Biochemist: The target is thiamine biosynthesis protein ThiS from an unclassified Chloroflexota bacterium.
ThiS sequence: MTITIIYRRTETQIEKPVDLTVSKLLNQMNLLPEANLVIRKGELLTEHELIKDGDIIKIVPVISGGQL
Starting antibody Fv, VH and VL, each chain numbered sequentially: VH: EVQLVESGAEVKKPGASVKVSCKASGYSSIIYFFHWVRQAPGQRLEWMGWILAAYGWTKYSQKFQDRVTITRDTSASTAYMELSSLRSEDTAIYYCARVDLGDVRSDSPEPPKIFAYWGQGTLVTVSS VL: QSALTQPASVSGSPGQSITISCTGTSSDVGNLELVSWFQQHPGKAPKLMLYDDSTRASGVSSRFSGSKSGNTASLTISGLQAEDEADYYCSSNADDNTRVFGGGTKLTVL

Predicted starting complex, target first:
Amino acid sequence: MTITIIYRRTETQIEKPVDLTVSKLLNQMNLLPEANLVIRKGELLTEHELIKDGDIIKIVPVISGGQL
Amino acid sequence: EVQLVESGAEVKKPGASVKVSCKASGYSSIIYFFHWVRQAPGQRLEWMGWILAAYGWTKYSQKFQDRVTITRDTSASTAYMELSSLRSEDTAIYYCARVDLGDVRSDSPEPPKIFAYWGQGTLVTVSS
Amino acid sequence: QSALTQPASVSGSPGQSITISCTGTSSDVGNLELVSWFQQHPGKAPKLMLYDDSTRASGVSSRFSGSKSGNTASLTISGLQAEDEADYYCSSNADDNTRVFGGGTKLTVL
């Protein structure tokens, strides 16, 4: 089963590994958990939350605190 | 639309600490940051740090990291900045600023819009 | 010393265009990144004018535009008006992902 990842103006589909957590996904993408927010259906996911089949996952970098 | 009200002016002696609050009201995004920025009389803006409200993650200016603590109480829609070991050169107006990320519920890959709001500023005077 | 250099002052006449520069000046700010611009009238809080190098904040006149090339960002104000007389600040990410502000530019409308 696939999931959709939206990151930095790019939409990508991948096959979901077994027991994929938010932290595992970010690590596979070389992204730091403390520098990236993970959103599903407008809700923030924590590091340990499991990603489900068919999820649309938006990853938002927080490198400037919203560019103030 | 978000409005920010900061706590009142403070007079402190050298070596003391000050804690400034910034209370938000109005509708907001699920993802927002509070920033603290100060401005000494006749001087430039100086960034002190930010806090991400959802998780409490902070980032501090290297200049202030040993003396500043930024916290928040999401149930009260309030952020706090505490500056310790005050010196006369810490006399400044301390602004809170809030940045809300819009369009985060969208499945669009476009960058979020940002909306910025500023408090009225809090004068902190440090004198003996 | 500011990590971002702005001219101390600029001036222009009503109806003209002016440009305010913002240049990275230290090893801690290698290239300008995620540039924002702020307007500050005396005695008031700053107002966000532009972010993400050139994106206008909500409600900001199209007379304000921004650009960035390499290590220099520019704020351009066209159709200069008396109300544009203010201090202007740029900000950017530093290499450690902190924010830094420029020293500010006083705009005088003559």

Structural biologist: Every structure and binding effect we discuss is a model's prediction, not a measurement, so experiments could turn out differently.

Biochemist: The first candidate carries VH Ile114Asp. Ile114 sits in CDR-H3, where its side chain rests against target Gln67. What does aspartate do there?

Structural biologist: It is strongly disfavored by the calculation, and the starting design remains the reference. The model can't place Asp114 reliably, so there are no new contacts to read. A likely reason is that a short, charged side chain is a poor substitute for isoleucine's greasy surface.

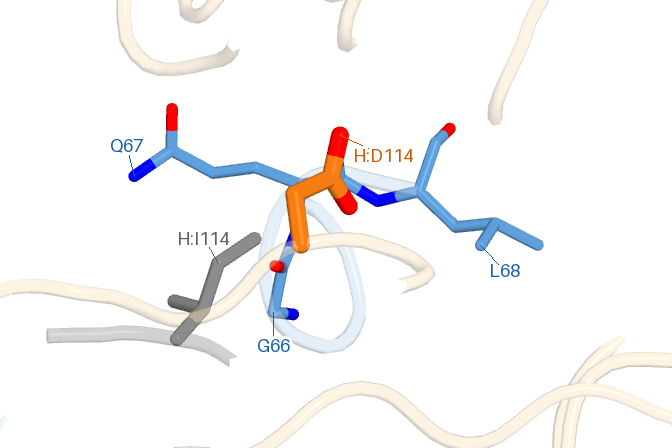
VH Ile114Asp laid onto the earlier design's pose, with the old side chain in gray, the new one in orange and target Gly66, Gln67 and Leu68 in blue. In every panel, a dashed line is a polar contact in that particular model; a bond that most other predictions lack is treated as absent in the text.

Biochemist: Next is VH Asp107Leu, also in CDR-H3. Asp107 lies against target Ile56. Does a greasy residue do better beside that isoleucine?

Structural biologist: Predicted affinity is essentially unchanged, so the mutation isn't carried forward. Leu107 touches the same Ile56. Leucine should suit a nonpolar neighbor, but the model sees no net gain, which suggests that this position is tolerant.

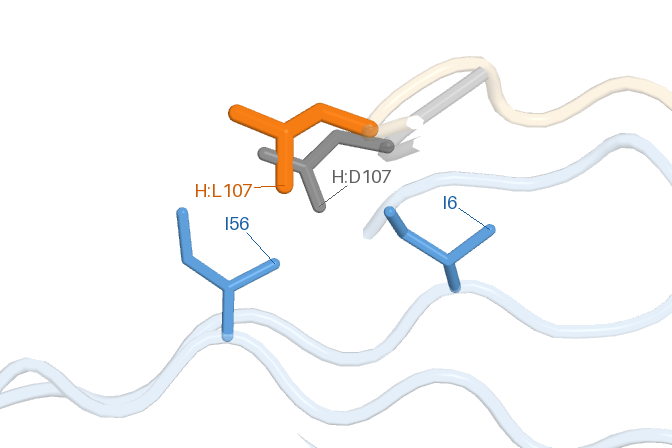
VH Asp107Leu beside target Ile6 and Ile56.

Biochemist: Now VL Ser91His, in CDR-L3. The serine side chain hydrogen-bonds to the backbone of target Leu68. Can histidine take over?

Structural biologist: Predicted affinity is lower, and the reference stays. His91 does lie against Leu68, but the hydrogen bond is gone. Elsewhere, VL Glu33 gains a salt bridge with target Arg9 and VL Phe101 reaches Leu68, while VH His35 loses its hydrogen bond to Gly65 and VH Ala97 its contact with Leu68. Histidine is much bulkier than serine, so it may be disturbing its surroundings.

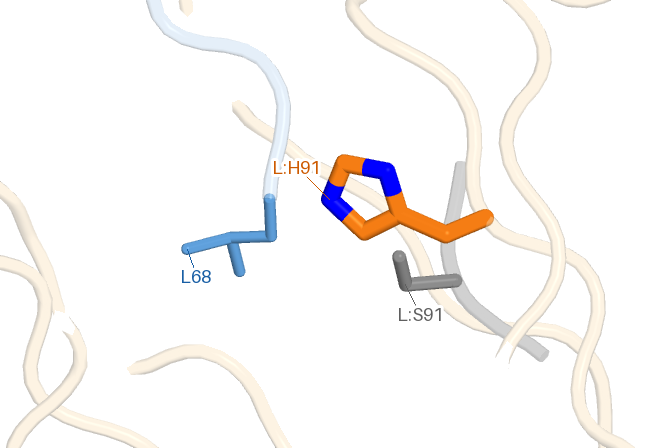
VL Ser91His at target Leu68.

Biochemist: The following candidate has VH Ile31Trp, in CDR-H1. Ile31 touches a greasy patch of the target: Leu37, Ile39 and Leu44. Does a larger aromatic cover it better?

Structural biologist: The calculation disfavors it heavily, and the reference is unchanged. Trp31 gets no reliable placement. Tryptophan is nonpolar enough for the patch, so its size is the likelier problem.

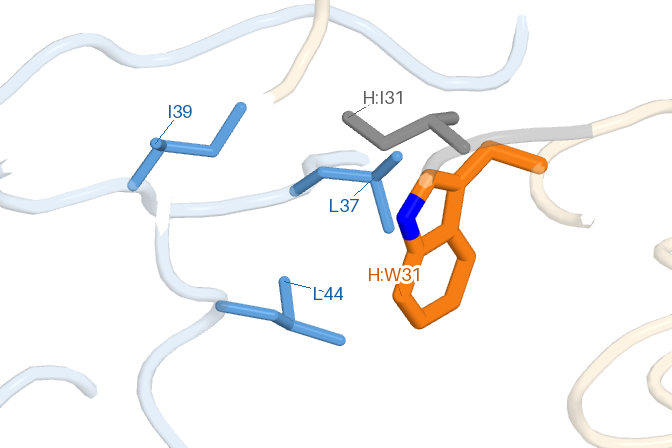
VH Ile31Trp near target Leu37, Ile39 and Leu44.

Biochemist: Then VL Asn93Glu, in CDR-L3. Asn93 rests on target Ser64. What happens when a negative charge goes in?

Structural biologist: This one is favored by the calculation and becomes the new reference. Oddly, Glu93 has hardly any contact with Ser64. The changes lie elsewhere: VH Ile31 now meets target Val60 but gives up Ile39 and Leu44, and VH Trp50 reaches Ile63. These contacts don't clearly explain the gain.

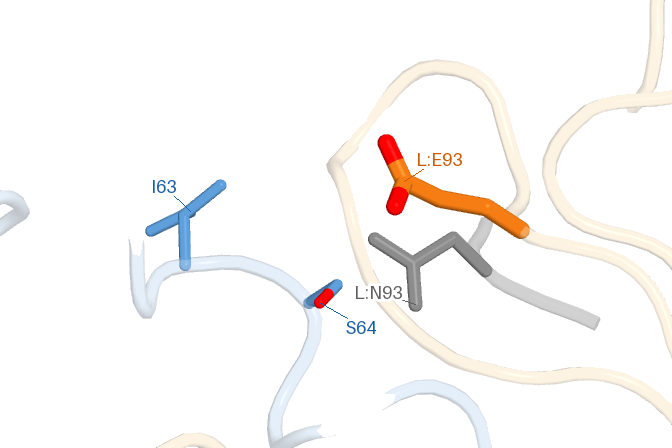
VL Asn93Glu near target Ile63 and Ser64.

Biochemist: On that new reference, VH Arg105Trp, in CDR-H3. Arg105 touches target Gly42, hydrogen-bonds to its backbone and forms a salt bridge with target Glu43. What does tryptophan make of the site?

Structural biologist: Predicted affinity is lower, so Arg105 stays. Trp105 touches Ile39, Gly42 and Glu43, but the hydrogen bond and salt bridge are lost. VH Ile31 also loses Val60, and VH Leu52 loses Leu37. Tryptophan's bulk may be pushing neighbors off their contacts.

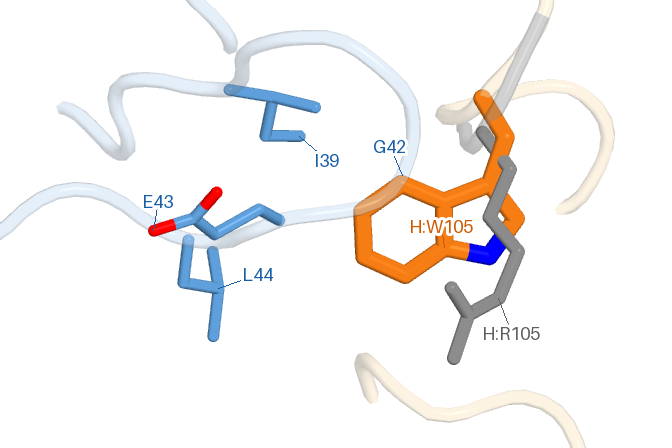
VH Arg105Trp near target Ile39, Gly42, Glu43 and Leu44.

Biochemist: Same position, opposite charge: VH Arg105Glu. The arginine contacts are the ones just described, including the salt bridge with Glu43. Does the reversal matter?

Structural biologist: Hardly at all; the candidate ranks level with the reference, which is kept. Glu105 still touches Gly42, without the salt bridge. Since glutamate cannot pair with Glu43, that salt bridge probably adds little to the predicted binding.

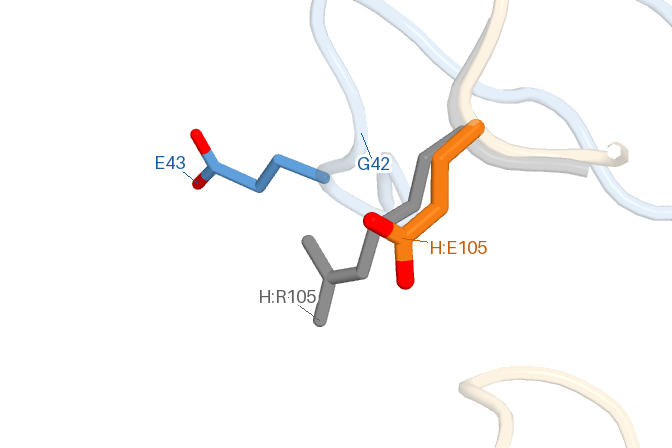
VH Arg105Glu near target Gly42 and Glu43.

Biochemist: Another charge swap in CDR-H3: VH Asp103Arg. In the starting model, Asp103 made a hydrogen bond to target Lys58 through its backbone; in the current reference it has only a marginal contact there. Is the side chain free to change?

Structural biologist: Not to arginine. The drop in predicted affinity is large, the reference stands, and Arg103 has no dependable position. One plausible factor is repulsion, since arginine brings a positive charge toward positively charged Lys58.

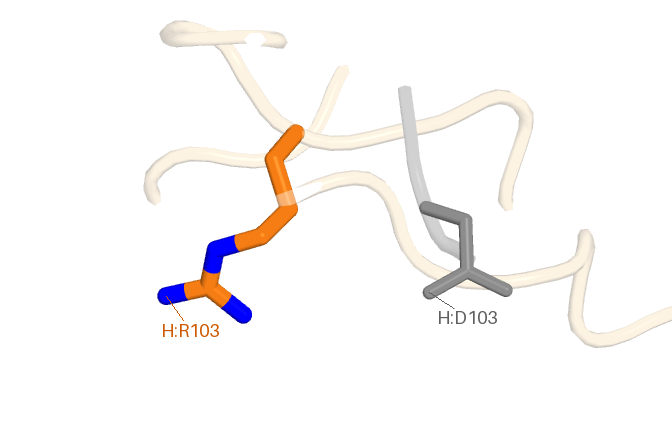
VH Asp103Arg laid onto the earlier design's pose, with no target residue close enough to be drawn.

Biochemist: Now a pair: VH Ile31Trp + VL Ser36Gly. Ile31 currently touches target Leu37 and Val60. Ser36, in CDR-L1, hydrogen-bonds through its side chain to the backbone of target Gln67. How does the pair fare?

Structural biologist: It is disfavored by a wide margin, and neither mutation is kept. Neither new residue is placed with confidence. Ile31Trp fared just as badly alone, so the pair says little about Ser36Gly, although glycine certainly has no side chain with which to keep that hydrogen bond.

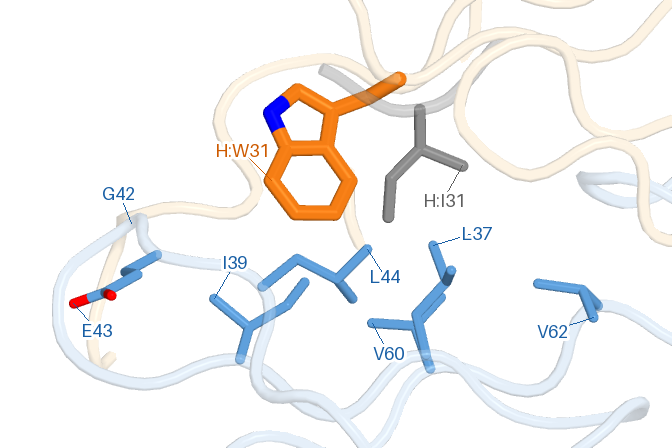
VH Ile31Trp near target Leu37, Ile39, Gly42, Glu43, Leu44, Val60 and Val62.

Biochemist: A subtler candidate: VL Leu34Ile, in CDR-L1. Leu34 lies against target Gln67. Does moving one branch of a greasy side chain matter?

Structural biologist: It does here: predicted affinity is lower, and leucine remains. Yet Ile34 touches both Ile63 and Gln67, and VH Trp50 gains Val62. On contacts alone it should look at least as good, so they don't account for the result. The two side chains are equal in size and greasiness, leaving shape as a tentative explanation.

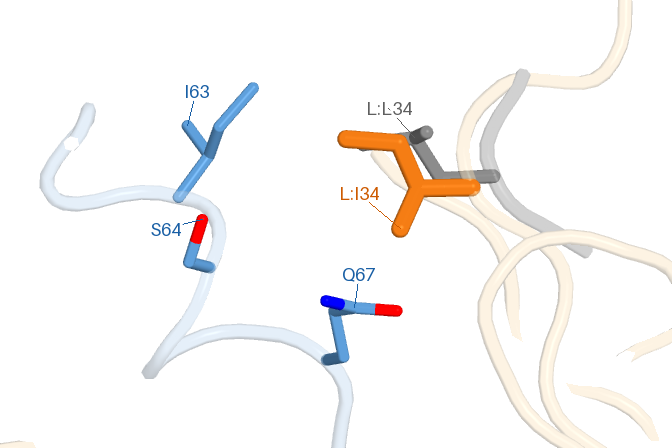
VL Leu34Ile near target Ile63, Ser64 and Gln67.

Biochemist: Back to CDR-H3 with VH Ile114Pro. In the present reference, Ile114 touches target Gly66 and Gln67. Proline is nonpolar too, so does it serve?

Structural biologist: It is strongly disfavored, and Ile114 is retained. Again the model offers no trustworthy placement. Aspartate did as badly here, but proline has no charge, so charge can't be the whole story. Proline is smaller than isoleucine and stiffens the backbone, and either could hurt.

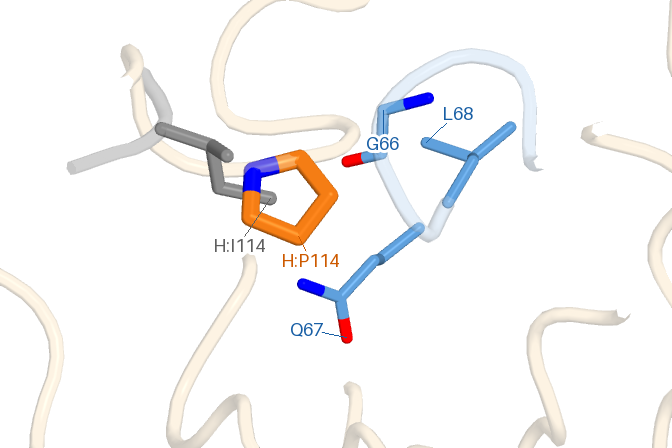
VH Ile114Pro laid onto the earlier design's pose, near target Gly66, Gln67 and Leu68.

Biochemist: Next, VH His35Val, in CDR-H1. The His35 side chain hydrogen-bonds to the backbone of target Gly65 and touches Gly65 and Leu68. What if it becomes purely greasy?

Structural biologist: Predicted affinity falls, so His35 stays. Val35 keeps Leu68 but cannot make the hydrogen bond. VL Ser91 and VL Arg99 also lose theirs to the Leu68 backbone, outweighing, it seems, a new one from VH Trp47 and added contacts by VH Ile31 and VH Ala116.

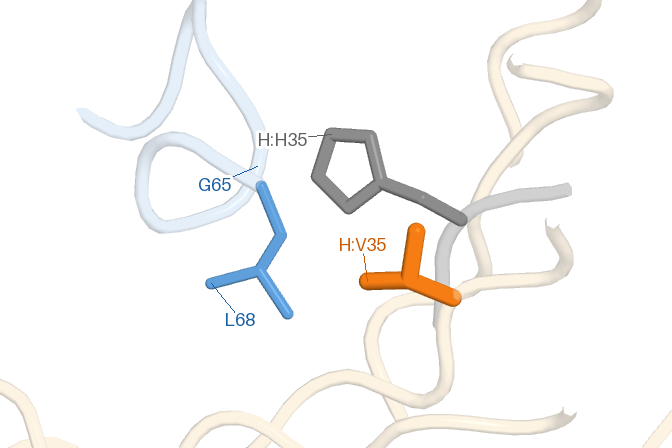
VH His35Val near target Gly65 and Leu68.

Biochemist: Another pair: VH Arg105Gly + VL Asn97Leu. Arg105 has its Gly42 contacts and the Glu43 salt bridge; Asn97, in CDR-L3, rests on target Ile63. What does the calculation say?

Structural biologist: Predicted affinity is far lower, and the reference holds. Neither residue is confidently placed. Arg105Glu was tolerated, so losing the salt bridge is unlikely to be the cause. Glycine's flexibility or the bulkier leucine might be, but the pair can't separate them.

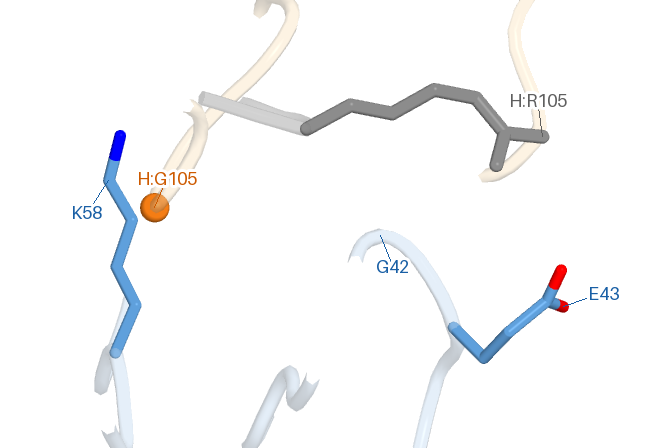
VH Arg105Gly laid onto the earlier design's pose, near target Gly42, Glu43 and Lys58.

Biochemist: Now VH Tyr55Lys, in CDR-H2. Tyr55 lies against target Leu37. Can a charged residue replace an aromatic one there?

Structural biologist: Yes, the calculation favors it, and it joins VL Asn93Glu in the new reference. Lys55 still touches Leu37, and VH Trp57 gains target Ala35. Lysine's long carbon chain can plausibly cover a leucine, though that explains a contact kept rather than the improvement itself.

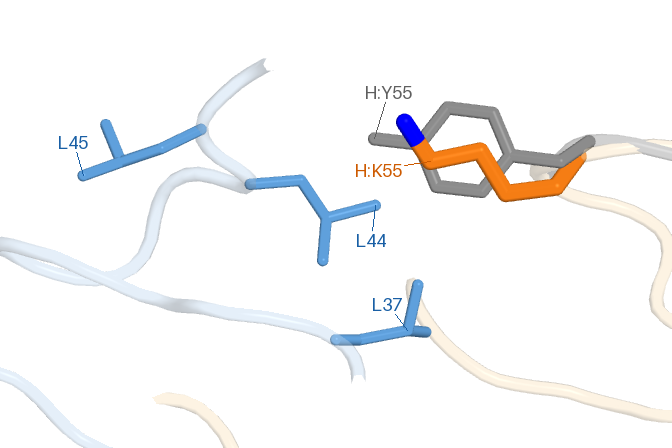
VH Tyr55Lys near target Leu37, Leu44 and Leu45.

Biochemist: Then VL Asn97Gly on its own. Asn97 still rests on target Ile63. Is the side chain needed?

Structural biologist: Apparently so, as predicted affinity is lower and Asn97 is kept. Gly97 has only faint contact with Ile63 and Ser64. Glycine has no side chain to cover the isoleucine, which probably accounts for the loss.

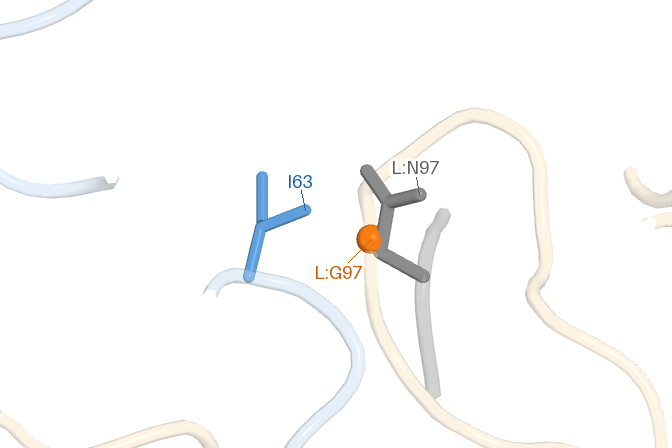
VL Asn97Gly near target Ile63.

Biochemist: A third pair, both in CDR-H3: VH Arg105Ala + VH Ala116Val. Arg105 now touches Gly42 and hydrogen-bonds to its backbone, with no salt bridge to Glu43 in this model. Ala116 has no steady target contact. Does trimming one and enlarging the other help?

Structural biologist: Together they are favored, and both enter the new reference. Ala105 scarcely meets Gly42, while Val116 now lies against target Leu68. VH Glu110 loses its salt bridge with Arg9, and VL Asp52 loses contact with Gln67. Valine's added greasy surface at Leu68 is a reasonable explanation, but neither mutation was tested alone.

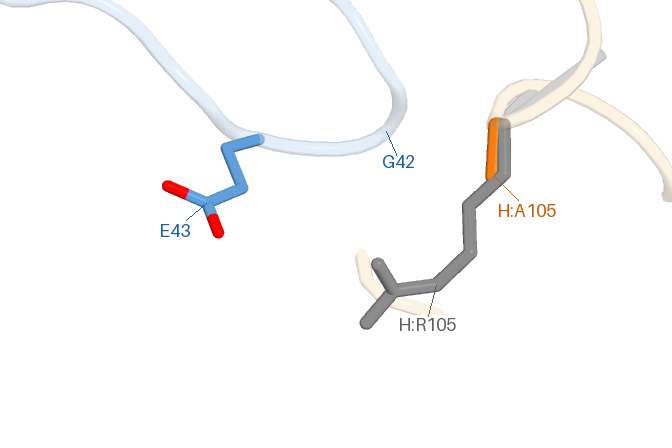
VH Arg105Ala near target Gly42 and Glu43.

Biochemist: And VH Ile31Phe? Ile31 now covers target Leu37, Leu44 and Val60. Phenylalanine is aromatic but smaller than tryptophan.

Structural biologist: It is disfavored, though less severely than tryptophan was, and Ile31 remains. Phe31 touches Leu37 and Ile39 but loses Leu44 and Val60. VH Trp50 gains a hydrogen bond to the Ile63 backbone and VH Lys55 gains Leu44, while VH Leu52 loses Val62. Phenylalanine's extra bulk again seems a poor fit.

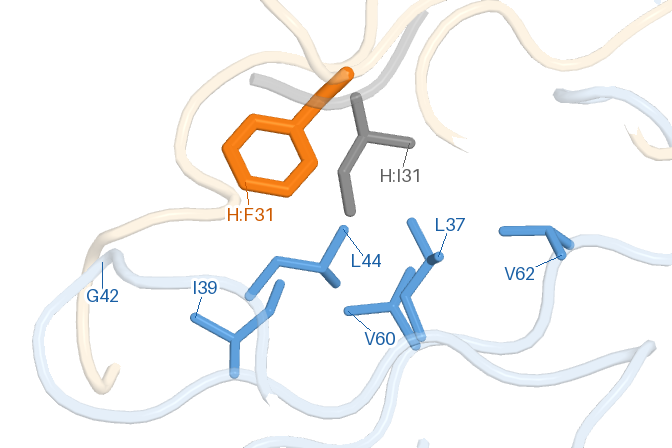
VH Ile31Phe near target Leu37, Ile39, Gly42, Leu44, Val60 and Val62.

Biochemist: So which design stands at the end?

Structural biologist: The reference with VL Asn93Glu, VH Tyr55Lys, VH Arg105Ala and VH Ala116Val. Its predicted affinity is far higher than the starting design's.
Final design: VH: EVQLVESGAEVKKPGASVKVSCKASGYSSIIYFFHWVRQAPGQRLEWMGWILAAKGWTKYSQKFQDRVTITRDTSASTAYMELSSLRSEDTAIYYCARVDLGDVASDSPEPPKIFVYWGQGTLVTVSS VL: QSALTQPASVSGSPGQSITISCTGTSSDVGNLELVSWFQQHPGKAPKLMLYDDSTRASGVSSRFSGSKSGNTASLTISGLQAEDEADYYCSSEADDNTRVFGGGTKLTVL

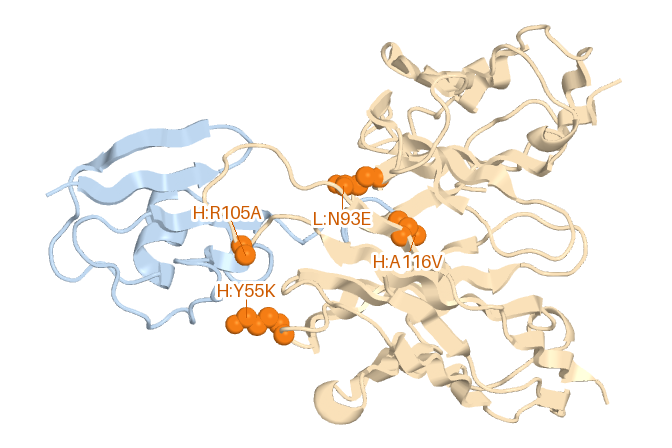
The whole final complex, with the target in pale blue, the binder in pale orange and the side chains that differ from the start as orange spheres.

Biochemist: What, then, does this target want from a binder?

Structural biologist: The predictions favor a medium-sized greasy side chain on the patch around target Leu37, Leu44 and Val60. Isoleucine at VH 31 fills that role, and both larger aromatics are disfavored. At VH 55, beside Leu37, lysine is preferred to tyrosine.

The target's tail, from Ile63 to Leu68, wants greasy cover plus hydrogen bonds to its backbone. VH His35 and VL Ser91 supply such bonds, and replacing either lowers predicted affinity. Ile114 in VH and Leu34 in VL should stay: aspartate and proline fail at the first, and even isoleucine is disfavored at the second. VL Asn97 needs a side chain, since glycine alone is worse. Valine at VH 116 looks useful against Leu68, but it arrived together with Arg105Ala.

Biochemist: And the charged and tolerant positions?

Structural biologist: Avoid arginine at VH 103, near Lys58. VH 107 accepts aspartate or leucine. VH 105 accepts arginine or glutamate, and alanine when paired with Val116, but tryptophan is disfavored; glycine was tried only in a failed pair. Glutamate at VL 93 is favored for reasons the contacts don't reveal, so I would trust that lesson least as a general rule.